The target was the ribonuclease P protein component from Thermoflavifilum.

Target sequence: MPVRYTFKKAERLKKRRLIEQLFAQGRSFSHPPLRVYYSIHPVTDQHHVAYPAQVAFAVPGKYFRKATQRNRIKRLLREAYRLQKHELYDYLRQQGMALHWMIIYQGKEMPTFEEIQQKMQAVMLRMRQIQEK

Starting antibody Fv, numbered sequentially along each chain: VH: QVQLQQPGAELVKPGASVRLSCKASGYTIENYPTYWVRQRPGQGLQSIGGIFALVGLKNFNERFKTKATLTVDKSSSIAYLQLNSLTSEDSAVYYCTREPLIGEKAFLDYWGQGTLVTVSA VL: DIQMTQTTSSLSASLGDRVTISCRASQDIRKFVNWYQQKPDGTVKLLIYYTSNLYSGVSSRFSGSGSGTDYSLTIKNLEQEDIATYFCQQHYTNLITFGGGTKLEIK

This is the structural model for those sequences.
């Protein structure tokens, strides 16, 4: 079964209103160095059948003052996400659910890709275990 | 080590605005949500709203959406609550407090001492 | 908004007593209830988080329980320092809300 490791604009959480709703109504958890805000809801839009999740990545400037450092961490997060998203997307489609989430890197040091990959795997597994009533 | 420092009192006139400060020490204020809570004389605690400056997000309890503005000055590590169009109903103690973002269990671990706002002609 | 109700606004008890303070949520809040103590001087401190977890440095005389919509704080072996107002607070959403408070007085 071919798996596509792309990351399209439709998979990006960009709408300010939706990001604000994550902070007001969403839930969160920490899996250090990652902090996750998320909202899972029933699919109400045909677009979400093809792209059941939209994600935003954030890297604070306190420990990474250079934009090149912050952009590198964001690229590592996107790469790990891109490589691991297919099981989450299959789960969401099977449940008839859509996901909006934000993944924040709160580490104080530059990560390796291997570290990010391991932490993303844990976060992806945890998202497949969340039950919404 | 972690402290939230607030001025003790503010005296303001009806119709004016006031900006209350909350200075964080021992941590970087923008990395954690800051919530503002008021207490009118003889009454309980009412949440005003929260700000998570790292990601540029705010929320407001409905009754304060037009009354209150929340900002953070990242360079000075100060959170601000601005209250507009003050009336005697706004006379209260105003607290700031922090969510430490530890695990999935959300709570408010550190509180400022509160600022007493008195609205008087 | 999720409303938190503490129907008992004031409570009087003797030193050494055990008291229980109740809190009800307007919906299931999945145990995301915290308890705070406000001393007469206005100082607010966290006691209990996520229904039953004792915050660091808080006396084991305090305990919490509950589920769904119904939650409680228990204080055993009351001491003079326990004179305070106690608030429940939901953090199921980040539109946080507090109960009205229960003022504890020692006879």
């Amino acid at each position: 079964m071919p798996v596509r490791y792309t990351f399209k604009k439709a998979e990006r959480l960009k709408k300010r209103r939706l990001i604000e709703q994550l902070f007001a109504q969403g839930r969160s958890f920490s899996h250090p160095p990652l902090r996750v805000y998320y909202s899972i809801h029933p699919v109400t839009d045909q677009h979400h059948v093809a792209y059941p999740a939209q994600v935003a990545f954030a890297v604070p400037g306190k420990y990474f003052r250079k934009a090149t450092q912050r952009n590198r961490i964001k690229r590592l997060l996107r790469e790990a996400y891109r490589l691991q998203k297919h099981e989450l997307y299959d789960y969401l489609r099977q449940q008839g659910m859509a996901l909006h989430w934000m993944i924040i890197y709160q580490g104080k040091e530059m990560p390796t890709f291997e570290e990010i990959q391991q932490k993303m795997q844990a976060v992806m597994l945890r998202m497949r275990q969340i039950q919404e009533k | 080590q972690v402290q939230l420092q607030q001025p003790g009192a503010e005296l303001v006139k009806p119709g004016a605005s006031v900006r209350l400060s909350c200075k964080a020490s021992g941590y970087t204020i923008e990395n954690y949500p800051t919530y503002w809570v008021r207490q009118r004389p003889g009454q309980g605690l009412q949440s005003i709203g929260g700000i998570f400056a790292l990601v540029g997000l705010k929320n407001f309890n409905e009754r304060f959406k037009t009354k209150a503005t929340l900002t953070v000055d990242k360079s000075s590590s100060i959170a601000y609550l601005q209250l507009n169009s003050l009336t005697s109903e706004d006379s209260a103690v105003y607290y700031c407090t922090r969510e430490p973002l530890i695990g999935e269990k959300a709570f408010l671990d550190y509180w400022g001492q509160g600022t007493l706002v008195t609205v008087s002609a | 908004d999720i409303q938190m109700t503490q129907t008992t606004s004031s409570l009087s008890a003797s030193l050494g007593d055990r008291v229980t303070i109740s809190c009800r949520a307007s919906q299931d809040i999945r145990k995301f209830v915290n308890w705070y103590q406000q001393k007469p001087d206005g100082t607010v401190k966290l006691l209990i988080y996520y229904t039953s977890n004792l915050y660091s440095g808080v006396s084991s005389r305090f305990s919490g329980s509950g589920s769904g919509t119904d939650y409680s704080l228990t204080i055993k072996n009351l001491e003079q320092e326990d004179i305070a107002t106690y608030f429940c607070q939901q953090h199921y959403t980040n539109l946080i809300t507090f109960g009205g408070g229960t003022k504890l007085e020692i006879k």

Nothing was measured in the lab, so every structure and effect described here was a computed prediction.

## Variant 1

Heavy p.Gly56Trp replaced a glycine whose backbone hydrogen-bonded to target Arg16, and light p.Thr93Ile a threonine resting against target Gln25. Introducing them increased the predicted affinity, and this variant became the working design.

Heavy Trp56 only grazed Arg16, while light Ile93 stayed against Gln25. Heavy Asn31 gained a backbone hydrogen bond to target Gln106, and heavy Leu57 reached target Met102. The benefit may have been indirect and could not be assigned to either change.

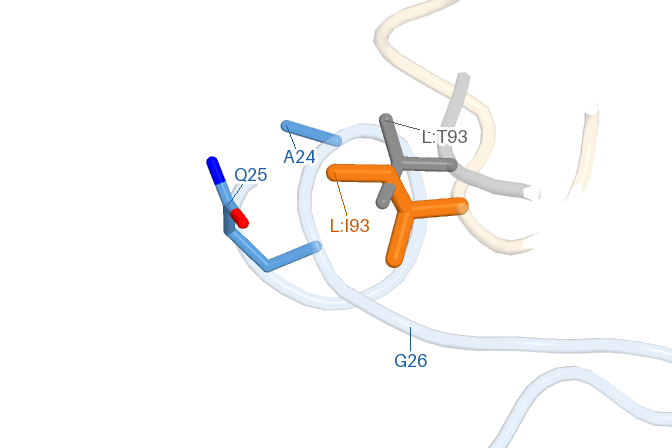
Light p.Thr93Ile near target Gln25, with the old side chain gray, the new one orange and target residues blue. These views use one predicted model apiece and draw its polar contacts as dashes; the text goes by what most predictions agree on, which may be fewer bonds.

## Variant 2

Light p.Tyr92Phe altered a ring lying against target Arg27. Light p.Asn94Asp altered a residue that touched target Phe23 and bonded backbone to backbone with Ala24. Predicted affinity fell far below that of the working design, which was kept.

No reliable pose emerged. Placing a charge close to the target's backbone may have been costly, though the lost tyrosine hydroxyl could also have mattered.

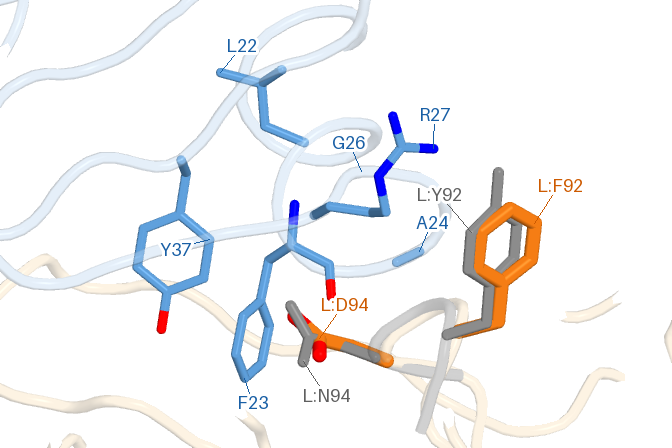
Light p.Asn94Asp and p.Tyr92Phe on the earlier pose, near target Phe23, Ala24 and Arg27.

## Variant 3

Heavy p.Phe52Lys removed a ring nestled against target Phe23, Tyr37 and Ile104. Light p.Leu95Ile changed a residue backbone-bonded to target Ala24. The result was a looser predicted binder and was dropped.

Light Ile95 kept the bond. Heavy Lys52 still touched Phe23 and Tyr37 and hydrogen-bonded to target Gln106, but lost Ile104 and sat near the like charge of target Arg35. A cation probably suited this largely hydrophobic patch poorly.

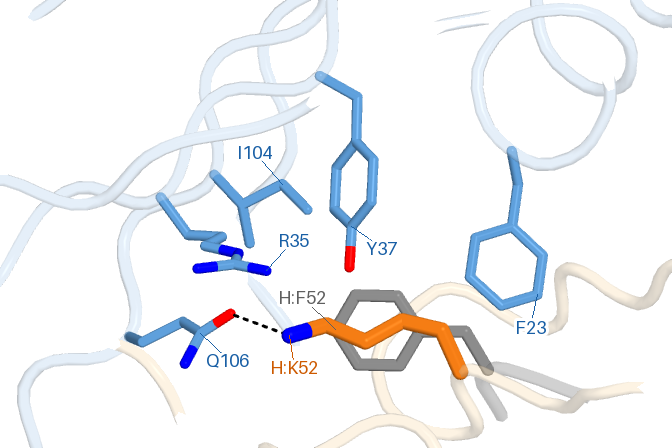
Heavy p.Phe52Lys among target Phe23, Arg35, Tyr37, Ile104 and Gln106.

## Variant 4

Heavy p.Gly50Ile and light p.Arg30Asp changed residues that only brushed target Phe23 and Lys133, respectively. In this variant, the modelled hold on the target was far weaker, and neither change was retained.

The complex could not be placed with confidence. The slight original contacts explained little, but a branched side chain may have lacked room at heavy position 50.

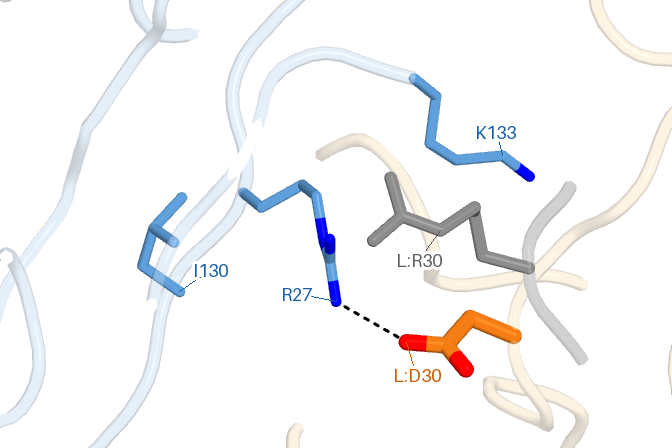
Light p.Arg30Asp near target Arg27, Ile130 and Lys133.

## Variant 5

Heavy p.Leu57Asp replaced a leucine lying across target Ile19, Glu20, Phe23 and Met102. Heavy p.Leu101Glu replaced one that leaned on target Arg35 and hydrogen-bonded through its backbone to Ser30 and Arg35. Relative to the working design, the pair was predicted to bind far worse and was discarded.

There was no dependable pose. Heavy Asp57 would have brought a carboxylate onto a greasy surface beside acidic Glu20, a plausible but unisolated cause.

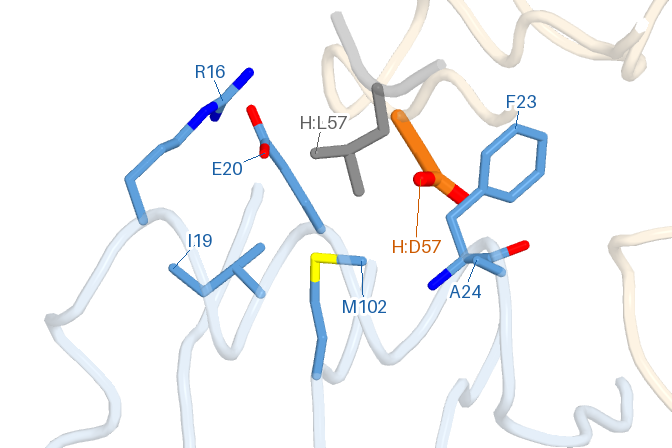
Heavy p.Leu57Asp on the earlier pose, near target Ile19, Glu20, Phe23 and Met102.

## Variant 6

Heavy p.Ile51Met changed a residue at the fringe of target Phe23. Light p.Asn94Tyr enlarged the residue touching Phe23 and backbone-bonded to target Ala24. Introducing both sharply decreased the predicted affinity, so the working design stood.

Heavy Met51 stayed marginal. Light Tyr94 kept the old contacts and added target Arg27, Ser28 and Tyr37, but heavy Asn31 lost hydrogen bonds to target Tyr63 and Gln106, and heavy Leu57 left Glu20. The larger ring may have shifted the antibody.

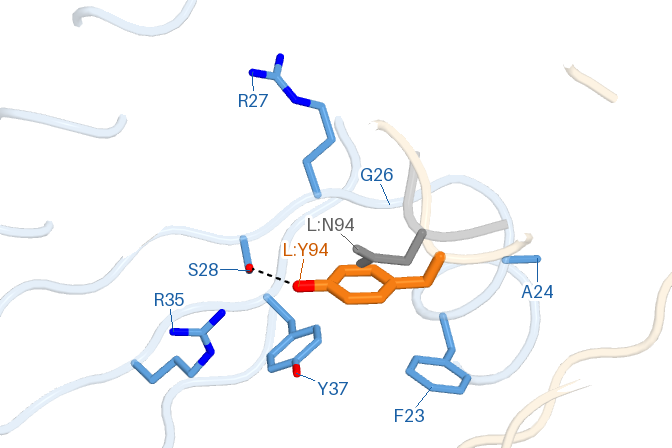
Light p.Asn94Tyr among target Phe23, Ala24, Arg27, Ser28 and Tyr37.

## Variant 7

Heavy p.Leu57Ile reshaped the side chain covering target Ile19, Glu20, Phe23 and Met102. Heavy p.Gly103Lys replaced a glycine whose backbone bonded to target Ser30 and Arg35. Computed affinity was lowered, and the changes were set aside.

Heavy Ile57 lost only Met102, whereas heavy Lys103 gave up its hydrogen bonds and hardly reached Ser30. Glycine's small size and flexibility probably allowed that close backbone approach.

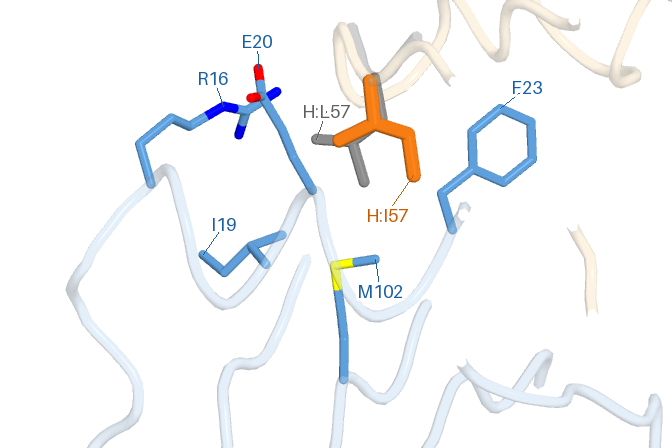
Heavy p.Leu57Ile near target Ile19, Glu20, Phe23 and Met102.

## Variant 8

Heavy p.Gly50Val added bulk at the edge of target Phe23. Heavy p.Glu104Pro removed a glutamate that touched target Phe29 and formed a salt bridge with Arg126. This gave a much looser predicted binder, which was not pursued.

No trustworthy pose was found. Proline could not keep the salt bridge and may have distorted the loop, while crowding at heavy position 50 would also fit variant 4.

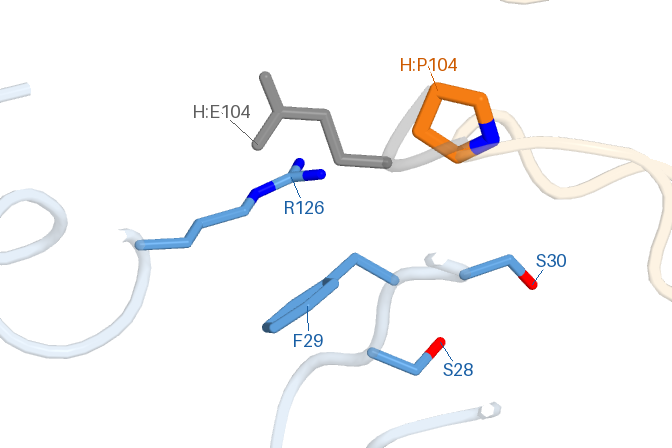
Heavy p.Glu104Pro near target Phe29 and Arg126.

## Variant 9

Heavy p.Leu101Gly removed the side chain against target Arg35, at a position backbone-bonded to Ser30 and Arg35. Light p.Phe32Tyr added a hydroxyl to a ring with no consistent target contact. The predicted hold was stronger, and this variant became the working design.

Light Tyr32 hydrogen-bonded to target Arg27. Heavy Gly101 made little contact, but heavy Pro33 and Phe52 now met Arg35. The new bond or this repacking could have explained the gain.

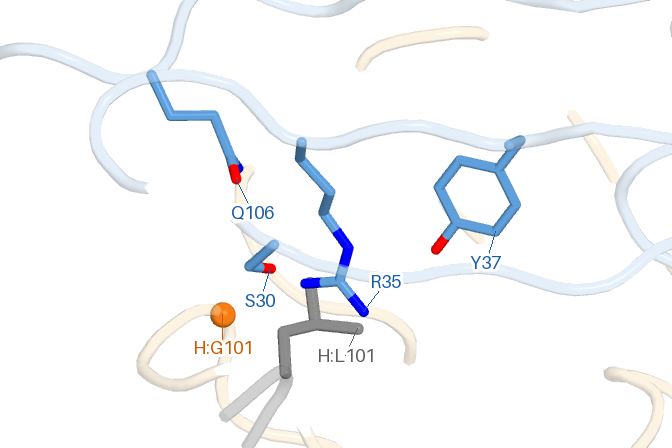
Heavy p.Leu101Gly near target Ser30 and Arg35.

## Variant 10

Light p.Arg30Ser removed an arginine now hydrogen-bonded to the backbone of target Lys133. Light p.Leu95Val shortened a residue that touched target Ala24 and bonded to its backbone. The variant was expected to bind worse than the working design, which remained.

Light Val95 preserved both interactions, but light Ser30 had no lasting contact. Serine was probably too short to reach the target's C-terminus.

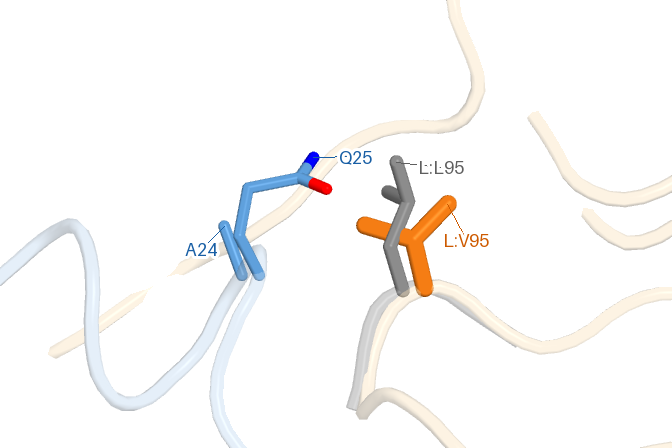
Light p.Leu95Val beside target Ala24 and Gln25.

## Variant 11

Heavy p.Leu57Met changed the leucine on target Ile19, Glu20 and Phe23. Light p.Tyr92Gln replaced a tyrosine that lay against target Arg27 and bonded to it through the backbone. Introducing them greatly decreased the predicted affinity, and both were dropped.

Heavy Met57 traded Glu20 for target Tyr37, light Gln92 only skimmed target Gly26 and Arg27, and heavy Pro33 and Phe52 left Arg35. Losing a flat ring against the arginine likely contributed.

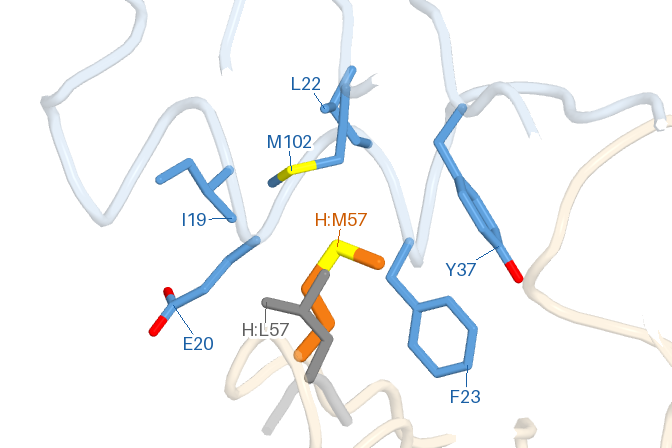
Heavy p.Leu57Met near target Ile19, Glu20, Phe23 and Tyr37.

## Variant 12

Heavy p.Leu57Gly and light p.Tyr92Ser shrank the same residues, which covered target Ile19, Glu20 and Phe23, and target Arg27, respectively. Modelled affinity was lowered, leaving the working design in place.

Both new residues nearly lost touch with the target. Fresh contacts, including heavy Leu54 with target Ala58 and light Asn94 with Arg27, may have cushioned the loss, which was milder than in variant 11.

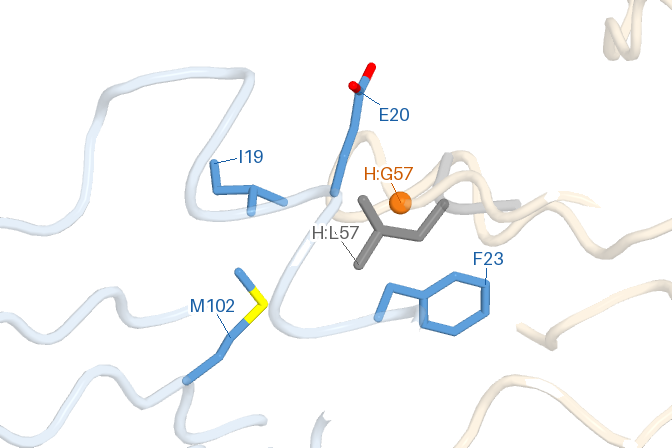
Heavy p.Leu57Gly near target Ile19, Glu20 and Phe23.

## Variant 13

Heavy p.Leu54Pro replaced a leucine resting on target Pro60, and light p.Leu95Tyr one that touched and backbone-bonded to target Ala24. The resulting binder was predicted to be far looser and was not kept.

Its pose was too uncertain to interpret. Proline may have bent the heavy loop, or tyrosine may have been too large beside Ala24.

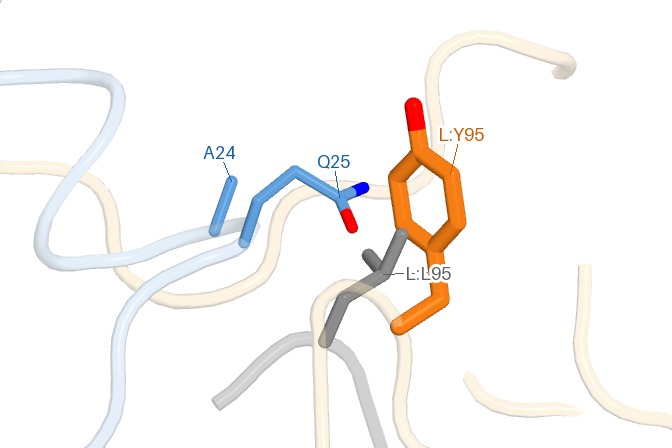
Light p.Leu95Tyr on the earlier pose, beside target Ala24 and Gln25.

## Variant 14

Heavy p.Tyr35Phe removed the hydroxyl from a residue just reaching target Phe23. Light p.Tyr92Leu replaced the ring that lay against target Arg27 and bonded to it through the backbone. The computed hold was weaker, so the working design was unchanged.

Heavy Phe35 made no stable contact, and heavy Asn59 lost a hydrogen bond to the Phe23 backbone. Light Leu92 kept its bond but not the packing, again suggesting that tyrosine suited Arg27 better.

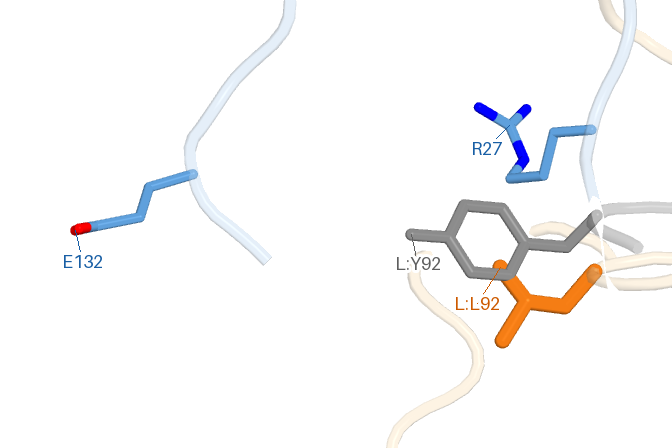
Light p.Tyr92Leu near target Arg27 and Glu132.

## Variant 15

Heavy p.Asn31Thr changed a residue backbone-bonded to target Gln106. Heavy p.Gly101Leu restored leucine where glycine only brushed target Ser30 and Arg35. The pair was predicted to bind better and became the working design.

Heavy Thr31 lost the bond, but heavy Leu101 spread across target Ser28, Phe29, Ser30 and Arg35. Heavy Glu30 met target Lys62 and light Asp1 bonded to Gln25, although heavy Glu99 lost a salt bridge with Arg35. The broader packing probably helped, hinting that variant 9 owed more to light Tyr32, though neither was tested alone.

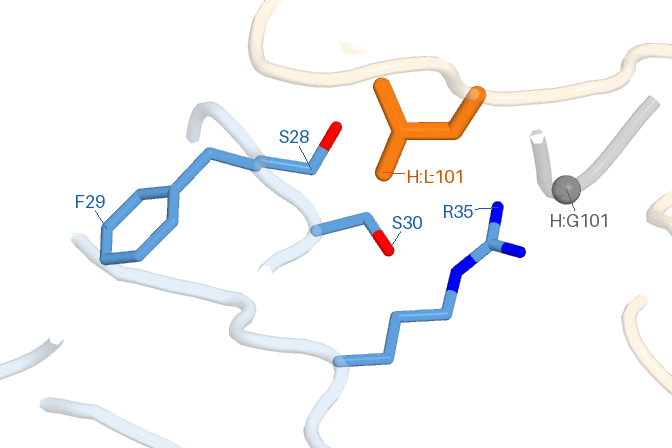
Heavy p.Gly101Leu, with the designs superposed, near target Ser28, Phe29, Ser30 and Arg35.

## Variant 16

Heavy p.Ile51Leu altered a residue scarcely touching target Phe23, and heavy p.Gly103Ser the glycine paired backbone to backbone with target Ser30. Introducing them decreased the predicted affinity, and neither was carried forward.

Heavy Leu51 remained peripheral. Heavy Ser103 lost the pairing, as lysine had, and heavy Leu101 slipped off target Ser28 and Phe29. Even a small side chain seemed to disturb this loop.

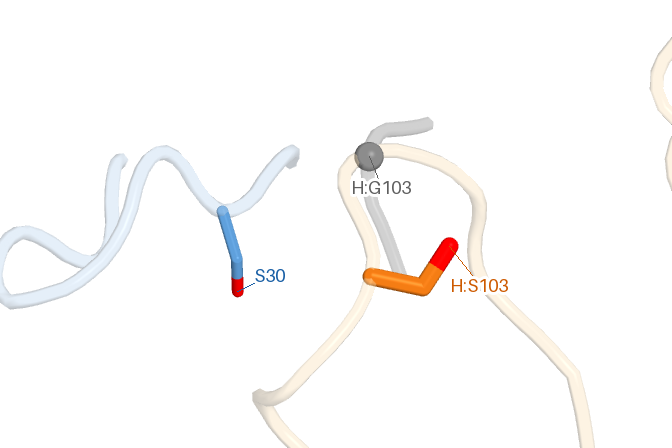
Heavy p.Gly103Ser beside target Ser30.

## Variant 17

Heavy p.Leu57Trp enlarged the residue on target Ile19, Glu20 and Phe23. Light p.Asn94Met replaced an asparagine that now hydrogen-bonded to target Leu22, Ala24, Gly26 and Ser28 and touched Phe23, Arg27 and Tyr37. Predicted affinity fell steeply, and the working design was kept.

No credible pose was obtained. Methionine could not reproduce the amide's hydrogen bonds, and tryptophan may have crowded the target helix.

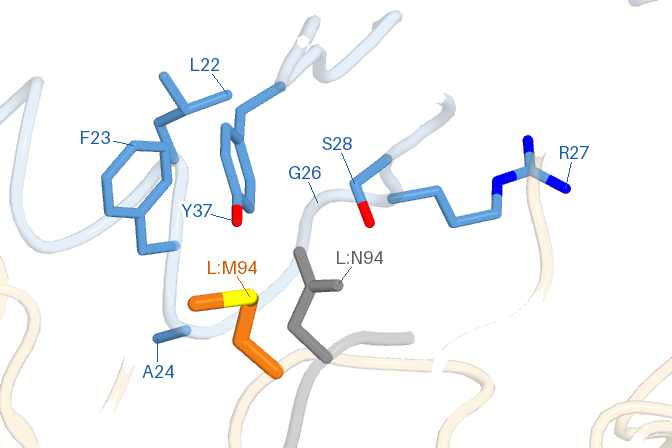
Light p.Asn94Met among target Leu22, Phe23, Ala24, Gly26 and Ser28.

## The resulting design

Variant 15 was the best overall, with a confidently modelled interface and far better predicted binding than the start. It carried heavy p.Asn31Thr and p.Gly56Trp with light p.Phe32Tyr and p.Thr93Ile.

Final sequence: VH: QVQLQQPGAELVKPGASVRLSCKASGYTIETYPTYWVRQRPGQGLQSIGGIFALVWLKNFNERFKTKATLTVDKSSSIAYLQLNSLTSEDSAVYYCTREPLIGEKAFLDYWGQGTLVTVSA VL: DIQMTQTTSSLSASLGDRVTISCRASQDIRKYVNWYQQKPDGTVKLLIYYTSNLYSGVSSRFSGSGSGTDYSLTIKNLEQEDIATYFCQQHYINLITFGGGTKLEIK

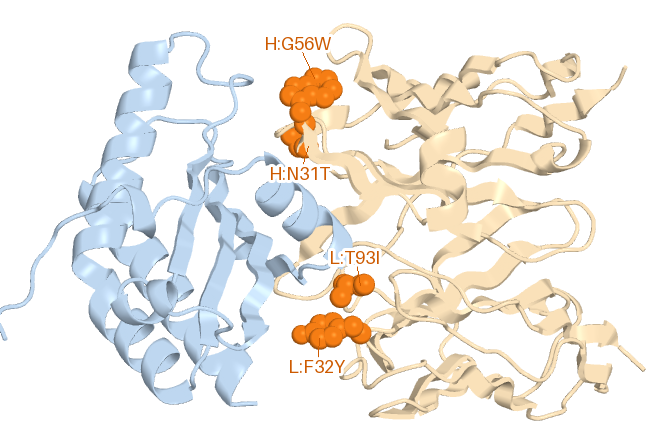
The final complex, with the target pale blue, the binder pale orange and side chains differing from the start as orange spheres.

## What the predictions favored

Because changes came in pairs, these preferences were inferences. The target patch around Ile19, Phe23 and Tyr37 favored hydrophobic cover from heavy Phe52 and Leu57. The target's Leu22 to Ser28 stretch favored the small neutral amide of light Asn94, with light Leu95 bonded to Ala24. Target Arg27 suited tyrosines at light positions 32 and 92, and the C-terminus suited the long reach of light Arg30. Along the target's Ser28 to Ser30 strand, the predictions favored heavy Leu101 for packing and heavy Gly103 for backbone pairing.

They argued against charges at heavy positions 52 and 57, side chains at heavy 50 and 103, prolines at heavy 54 and 104, and every tested replacement of heavy Leu57 or light Tyr92, Asn94 and Leu95.